Scientist: The target is a response regulatory domain-containing protein from Spirosoma.

Target sequence: MKSDNKWVALLDEDQDDFMILQQGINTWAPNLELHWFKSFTQFEQLLQTDMNLPSSIVLNGISPTGSEIDWIKRFKLDSRLAKIPIIILTEEYWEAQNQLYRAAGVFDYQPKPVSQSDLKHFIGRISDSITI

Starting minibinder: MLTEEERERLRRRRIRNILREFKESGPLSKASFRAGNGSYPLDEEQYSRLFERLQELLRELEEEEEEER

Predicted starting complex, target first:
């Protein structure tokens, strides 16, 4: 059976973040597959295989260092990958970081959900990134 | 700017709040993790550890609520 499911990559070291997002996806977007990666390296290794590309990427934002910004810029240089929407979730929202991520071509930058309602809304944002 | 300890405290608080709301609104199950596995598989041991972590967090949440009574 060929896979008709689109998938979303979560790049985040925190397994609790994965468990929460997985529960939300299973509840409100059960047709999406979630694949968890603890590092950029692990994710890049997958991209070297014969797998379909993710439809969206969710990253744990790291304020205020720019290591993920440099990775995003390199990622966007590959025309095949540049179309993949990137969403940043952060513990600390900073408007200056929002401007920096937007300038790098990020689809969305927001605080991590703190309630079931926030999580449902965020799952909707993932779906929006995929259809646009 | 938050210290690392403050960030950890906020992270723990949000995780617990969301889990509490899921517990109150419906079942959480190991099957939910497997249904989301897709084409990048976690092996069975990894799934079991994640489910055990979820159960541990739920137990800790119940204990904290009892202590606050």
């Amino acid at each position: 059976m060929k896979s008709d499911n689109k998938w979303v990559a979560l790049l985040d070291e925190d397994q609790d973040d994965f468990m929460i997002l997985q529960q939300g996806i299973n509840t409100w977007a059960p047709n999406l597959e979630l694949h968890w990666f603890k590092s950029f390296t692990q994710f890049e290794q997958l991209l070297q295989t014969d797998m379909n590309l993710p439809s969206s990427i969710v990253l744990n934002g790291i304020s205020p260092t720019g290591s993920e910004i440099d990775w995003i810029k390199r990622f966007k240089l590959d025309s095949r990958l540049a179309k993949i929407p990137i969403i940043i979730l952060t513990e600390e929202y900073w408007e200056a970081q929002n401007q920096l991520y937007r300038a790098a071509g990020v689809f969305d930058y927001q605080p991590k959900p703190v309630s079931q309602s926030d999580l449902k809304h965020f799952i909707g944002r993932i779906s929006d990134s995929i259809t646009i | 700017m938050l210290t690392e300890e403050e960030r950890e405290r906020l992270r723990r608080r949000r995780i617990r709040n969301i889990l509490r709301e899921f517990k109150e609104s419906g079942p959480l199950s190991k099957a939910s993790f497997r249904a989301g596995n897709g084409s990048y598989p976690l092996d069975e041991e990894q799934y079991s550890r994640l489910f055990e972590r979820l159960q541990e967090l739920l137990r800790e949440l119940e204990e904290e609520e009892e202590e606050e009574r």

Every structure and outcome here reflects a computer model's view of the interface, with no laboratory measurement behind it.

The first mutation is R14->K. In helix 1 of the binder, R14 forms salt bridges with target D17 and E91 and lies against V114 and the positively charged K112. What happens?

Colleague: The mutant underperforms in silico by a wide margin, and no reliable binding pose emerges. Lysine keeps the charge, so the site probably needs arginine's longer reach and broad guanidinium group, which can engage both acids. We keep the starting design.

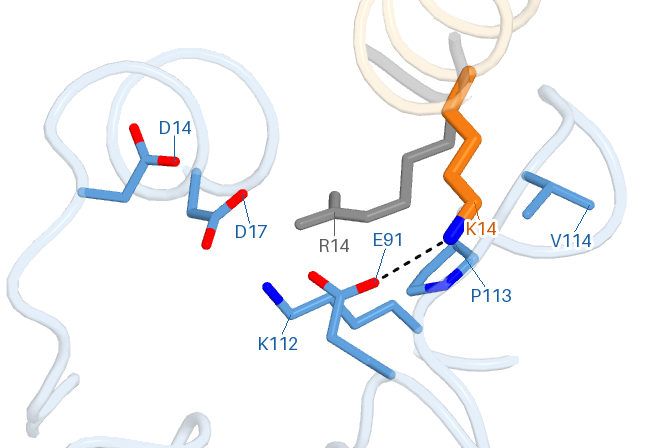
R14->K beside target D17, E91, K112 and V114, with the old side chain gray, the new one orange and target residues blue. Only one of the repeated predictions is pictured each time, with dashes for its possible hydrogen bonds; only those that persist from model to model count as bonds in the text.

Scientist: What about L2->R? This loop leucine rests on target E92 and hydrogen bonds to it through its own backbone.

Colleague: Predicted affinity is lower, so leucine stays. Arginine forms a salt bridge with E92, but the backbone hydrogen bond disappears. A charge pair may be poor compensation for that bond.

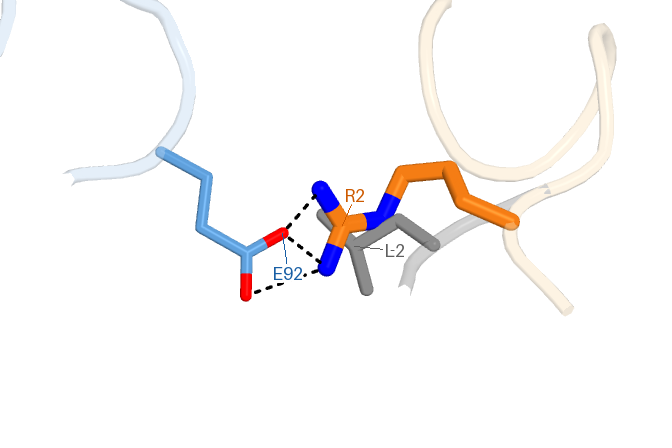
L2->R beside target E92.

Scientist: Next is P27->M, at a binder loop position with no consistent target contact.

Colleague: This mutant is expected to be a much stronger binder and becomes the best design so far. Methionine reaches target T27, while binder Y47, F51 and L54 in helix 2 settle against target M19, which binder F33 and R53 leave. Replacing the rigid proline may let the loop adjust and helix 2 cover that hydrophobic side chain better.

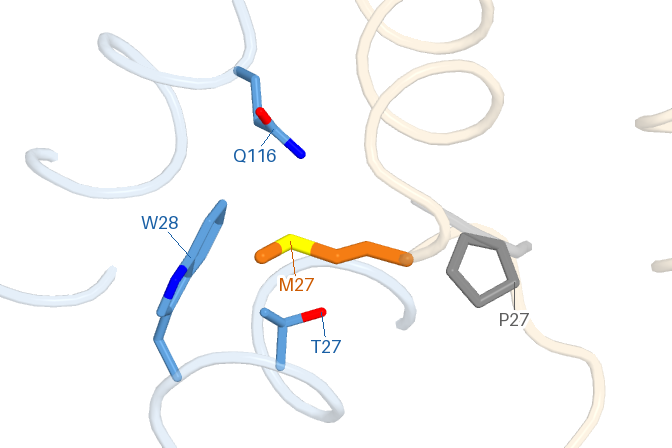
P27->M near target T27, W28 and Q116, with the old binder overlaid on the new pose.

Scientist: With M27 in place, how does R14->Y fare? The arginine still pairs with target D17 and E91 and lies along K112, P113 and V114.

Colleague: It badly underperforms the best design so far in silico, with no dependable pose. Tyrosine can donate a hydrogen bond but brings no positive charge to the two acids, which likely explains the loss.

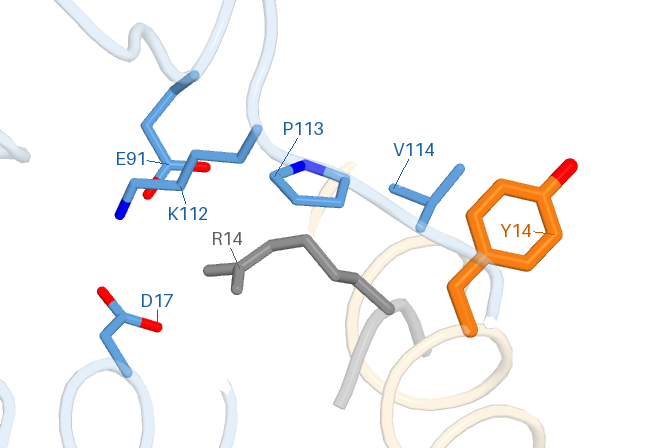
R14->Y among target D17, E91, K112, P113 and V114.

Scientist: And P41->F? This loop proline makes no lasting contact with the target.

Colleague: Predicted affinity is higher, making this the best design so far. Phenylalanine nestles against target F37 and Q42, and the neighboring binder Y40 picks up target M51. A larger hydrophobic side chain seems to use surface that proline left uncovered.

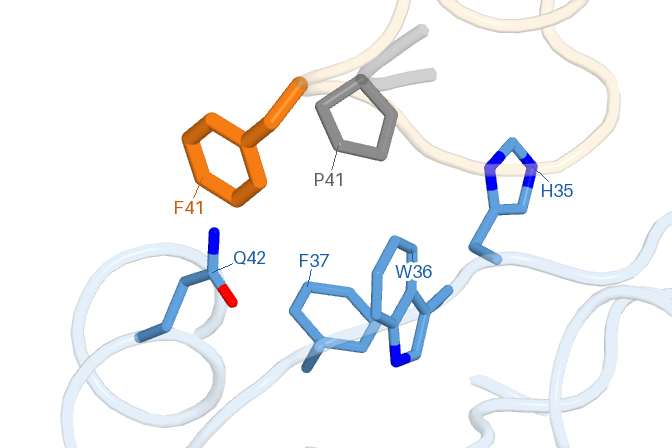
P41->F near target H35, W36, F37 and Q42.

Scientist: Now L2->N/F51->K, on the design carrying M27 and F41. Binder L2 contacts target E92, and F51 in helix 2 leans on target M19.

Colleague: The pair is expected to give a weaker binder, and we drop it. Neither new residue holds a contact, and the binder shifts on the target. Putting a charge beside methionine could be costly, as could losing the E92 contact, but the effects can't be separated.

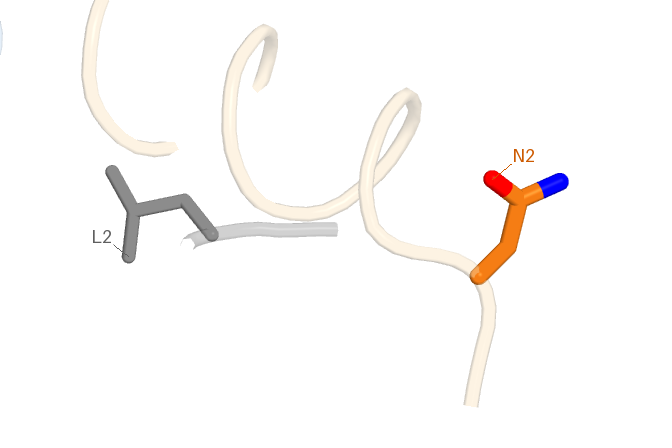
L2->N, with the old binder overlaid on the new pose and no target residue near enough to draw.

Scientist: What does E21->D/S39->P do? E21 in helix 1 touches target Q116 and hydrogen bonds to its backbone, while loop residue S39 bonds to the backbone of target W36.

Colleague: Predicted affinity is about the same, and neither mutation is adopted. The shorter aspartate preserves both interactions with Q116. Proline loses the W36 bond and nearby loop contacts rearrange, suggesting that this bond is dispensable.

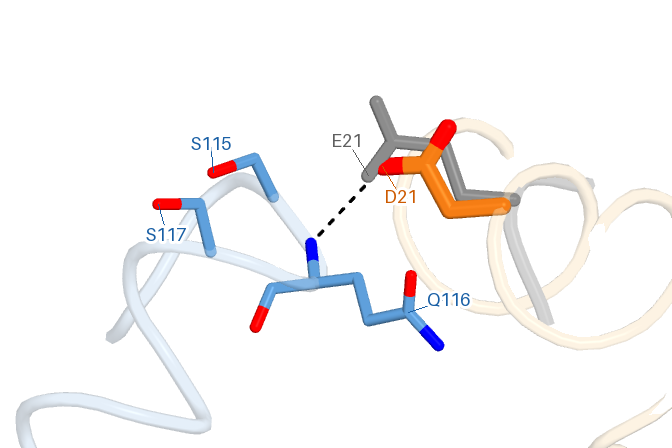
E21->D beside target S115, Q116 and S117.

Scientist: Consider F22->M. This helix 1 phenylalanine sits among target Q23, W28, Q116 and L119.

Colleague: The mutant underperforms in silico, so F22 stays. Of those partners, methionine keeps only Q23. It is hydrophobic too, but a slender, flexible chain apparently cannot span the site as a flat ring does.

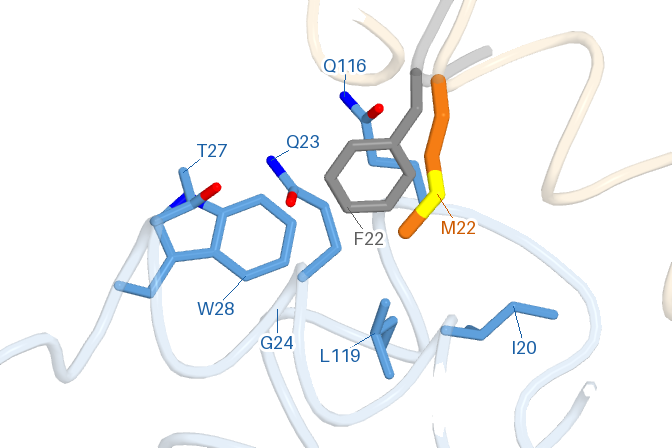
F22->M near target Q23, W28, Q116 and L119.

Scientist: How about F41->I, where the binder's ring meets target F37 and Q42?

Colleague: There is no real change in predicted affinity, and we keep F41. Isoleucine retains Q42 and trades F37 for target W36. This position seems to benefit from hydrophobic bulk without requiring an aromatic ring.

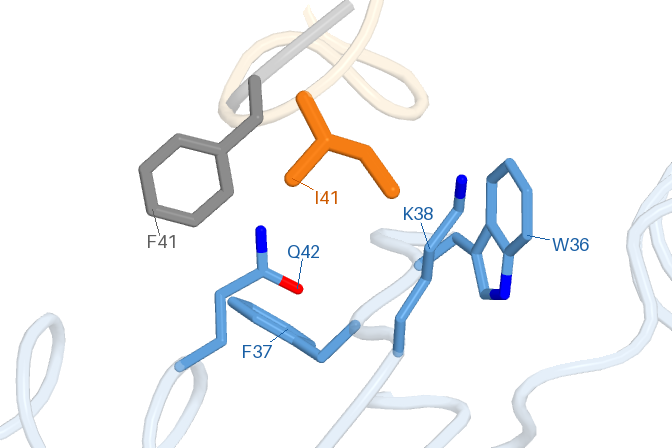
F41->I near target W36, F37 and Q42.

Scientist: Then N17->L/L50->I. N17 in helix 1 only grazes target V114, and L50 in helix 2 fits against target Q15, F18 and M19.

Colleague: We expect a weaker binder, so both are set aside. Leucine at 17 still just brushes V114. Isoleucine at 50 exchanges Q15 for target W36, and binder Y47 loses target M19 and Q22. Branching nearer the backbone may disturb the fit of helix 2, though either mutation could be responsible.

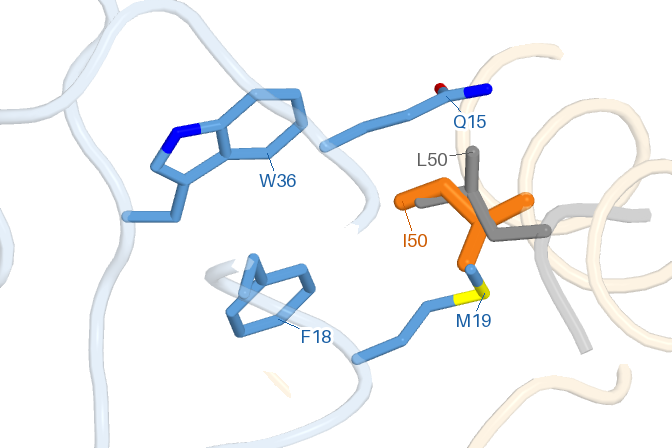
L50->I near target Q15, F18, M19 and W36.

Scientist: What happens with R14->L? The binder's arginine bridges target D17 and E91, alongside K112 and V114.

Colleague: Predicted affinity is far lower, and the model finds no convincing pose. Leucine offers the acids no partner. Taken with lysine and tyrosine, this suggests that the site needs both arginine's charge and its shape, so R14 stays.

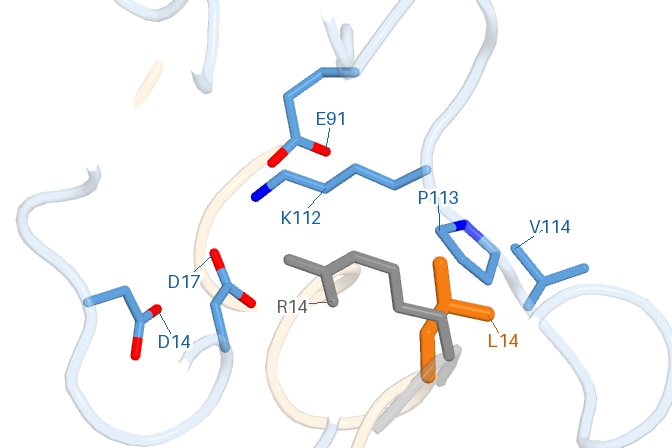
R14->L among target D17, E91, K112 and V114.

Scientist: Next comes Y47->F/E56->A, both in helix 2. Y47 lies on target F18, M19 and Q22, while E56 has no regular partner on the target.

Colleague: Together they underperform in silico and are not kept. Phenylalanine touches the same residues, and alanine remains out of contact. Small changes occur elsewhere, but the contacts don't clearly explain the decline or single out either mutation.

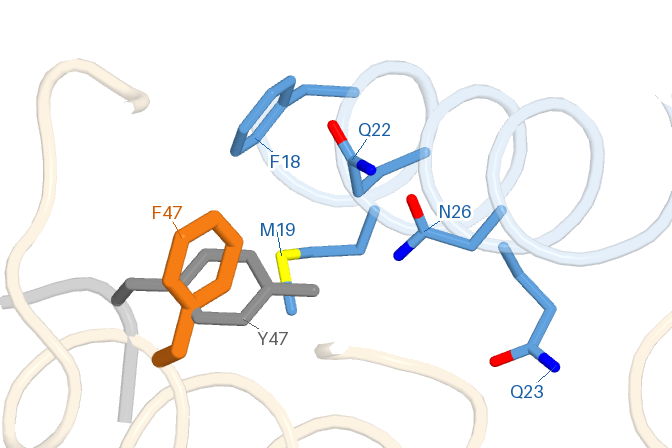
Y47->F near target F18, M19, Q22 and Q23.

Scientist: And S39->Y, replacing the loop serine that hydrogen bonds to the backbone of target W36?

Colleague: It performs on a par with the best design so far in silico, and serine stays. Tyrosine loses the bond and finds no stable replacement contact. As with proline, the result suggests that this side chain contributes little.

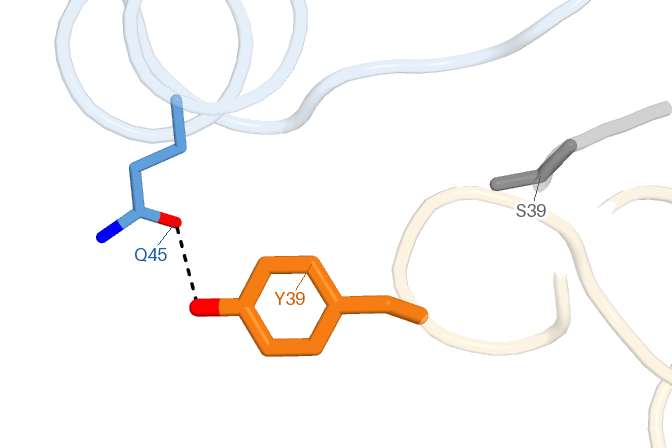
S39->Y near target Q45, with the old binder overlaid on the new pose.

Scientist: What about I15->R/F22->H in helix 1? I15 rests on target D16 and I20, and F22 on target Q23, W28, Q116 and L119.

Colleague: This is expected to be a far weaker binder, so we discard it. The pose moves, and the new arginine forms salt bridges with target D14, D16 and D17, while binder R11 loses its own to D14 and D16 and turns to target E91. Histidine hydrogen bonds to Q116 but gives up the other partners of F22. The arginines may compete for the same acids while hydrophobic contact is lost, though neither mutation can be blamed alone.

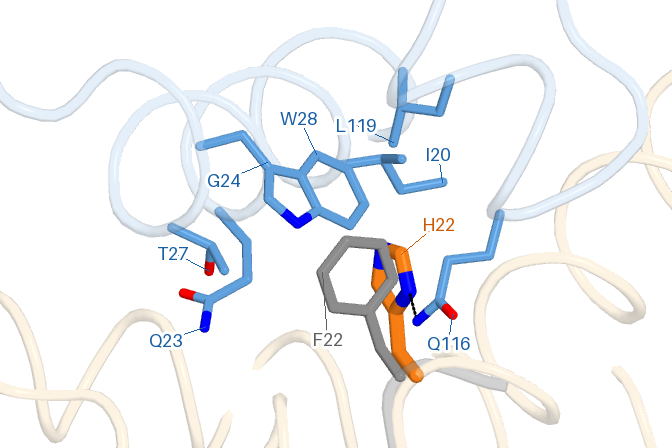
F22->H near target Q23, W28, Q116 and L119.

Scientist: How does L28->M fare? This loop leucine sits against target Q23.

Colleague: Predicted affinity is essentially unchanged, and L28 remains. Methionine only skims Q23, while the backbone of binder S29 gains a hydrogen bond to target N26. Those small changes may offset each other.

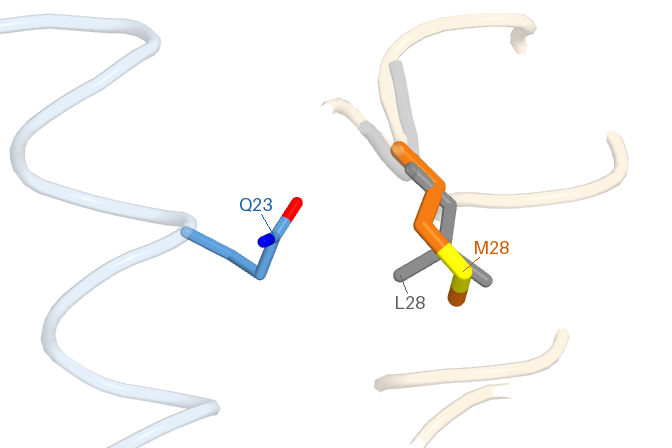
L28->M beside target Q23.

Scientist: Now L50->Q, at the helix 2 leucine that covers target Q15, F18 and M19.

Colleague: It underperforms in silico, so we keep leucine. Glutamine holds only F18, and binder Y47 slips off M19. A polar amide probably suits this hydrophobic patch poorly. Y47 also lost M19 in the mutant with isoleucine here, hinting that leucine's shape helps seat the helix.

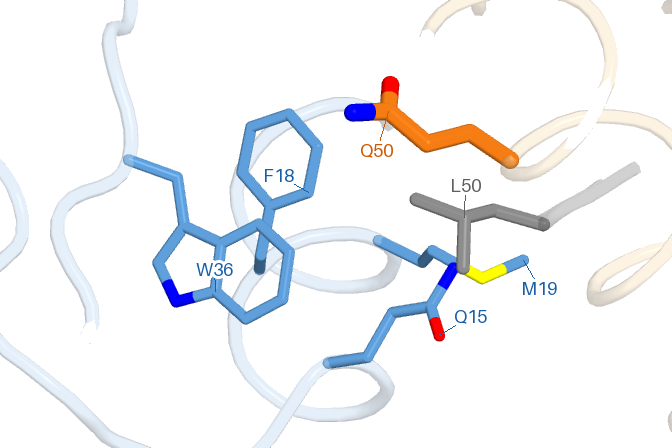
L50->Q near target Q15, F18, M19 and W36.

Scientist: What does F33->Y/Y40->Q do? Both are loop residues. F33 has no persistent target contact, while Y40 touches target H35, L46 and M51 and bonds to H35 through its own backbone.

Colleague: The mutant outperforms in silico and becomes the best design so far. Y33 lightly touches target F18, Q22, L34 and H35. Q40 keeps L46, and its backbone now bonds to target Q42. Binder F41 leaves Q42 and gains H35 and L46, while binder R34 reaches target E33. The loop seems to settle into a better fit, but the credit can't be divided between the mutations.

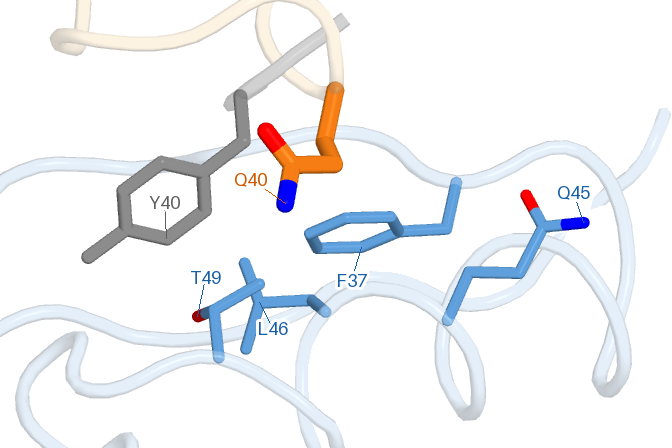
Y40->Q near target F37, Q45, L46 and T49, with the old binder overlaid on the new pose.

Scientist: Which design is best overall?

Colleague: The one carrying P27->M/F33->Y/Y40->Q/P41->F, all in loop positions. Its interface is modelled with confidence, and its predicted affinity is far higher than that of the starting design.

Final sequence: MLTEEERERLRRRRIRNILREFKESGMLSKASYRAGNGSQFLDEEQYSRLFERLQELLRELEEEEEEER

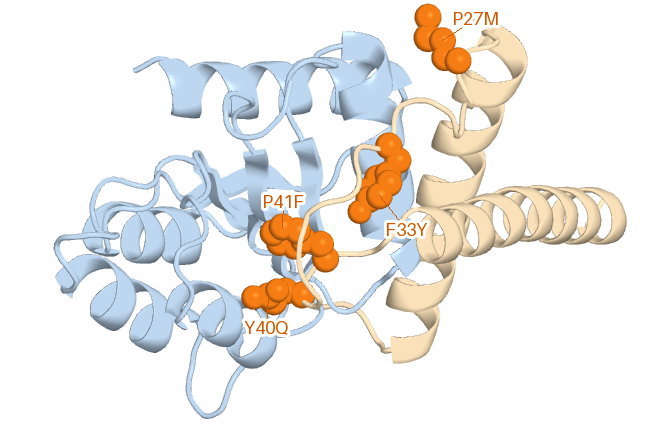
The final complex, with the target pale blue, the binder pale orange and the side chains that differ from the start shown as orange spheres.

Scientist: So what does this target want from a binder?

Colleague: Above all, the predictions favor arginine at binder position 14, paired with target D17 and E91. Along the same helix, they favor phenylalanine at 22 against target W28 and L119. In the final model, binder I15 and I18 also cover target I20, and R11 pairs with target D14 and D16.

On helix 2, they favor hydrophobic coverage of target F18 and M19, provided by leucine at 50 together with binder Y47, F51 and L54.

In the loops, they favor leucine at 2 beside target E92, a sizeable hydrophobic residue at 41 near target F37, and Y33 with Q40 as a pair. Methionine is preferred to proline at 27, perhaps for its effect on the loop, since it has no steady target contact in the final model. Positions 21, 28 and 39 tolerate the substitutions tried.

The predictions argue against replacing R14, even with lysine, against giving up the phenyl ring at 22, and against polar side chains on the F18 and M19 patch. They also discourage adding salt bridges at the expense of existing contacts, since both mutants that introduced an arginine gained charge pairs yet are expected to bind more weakly.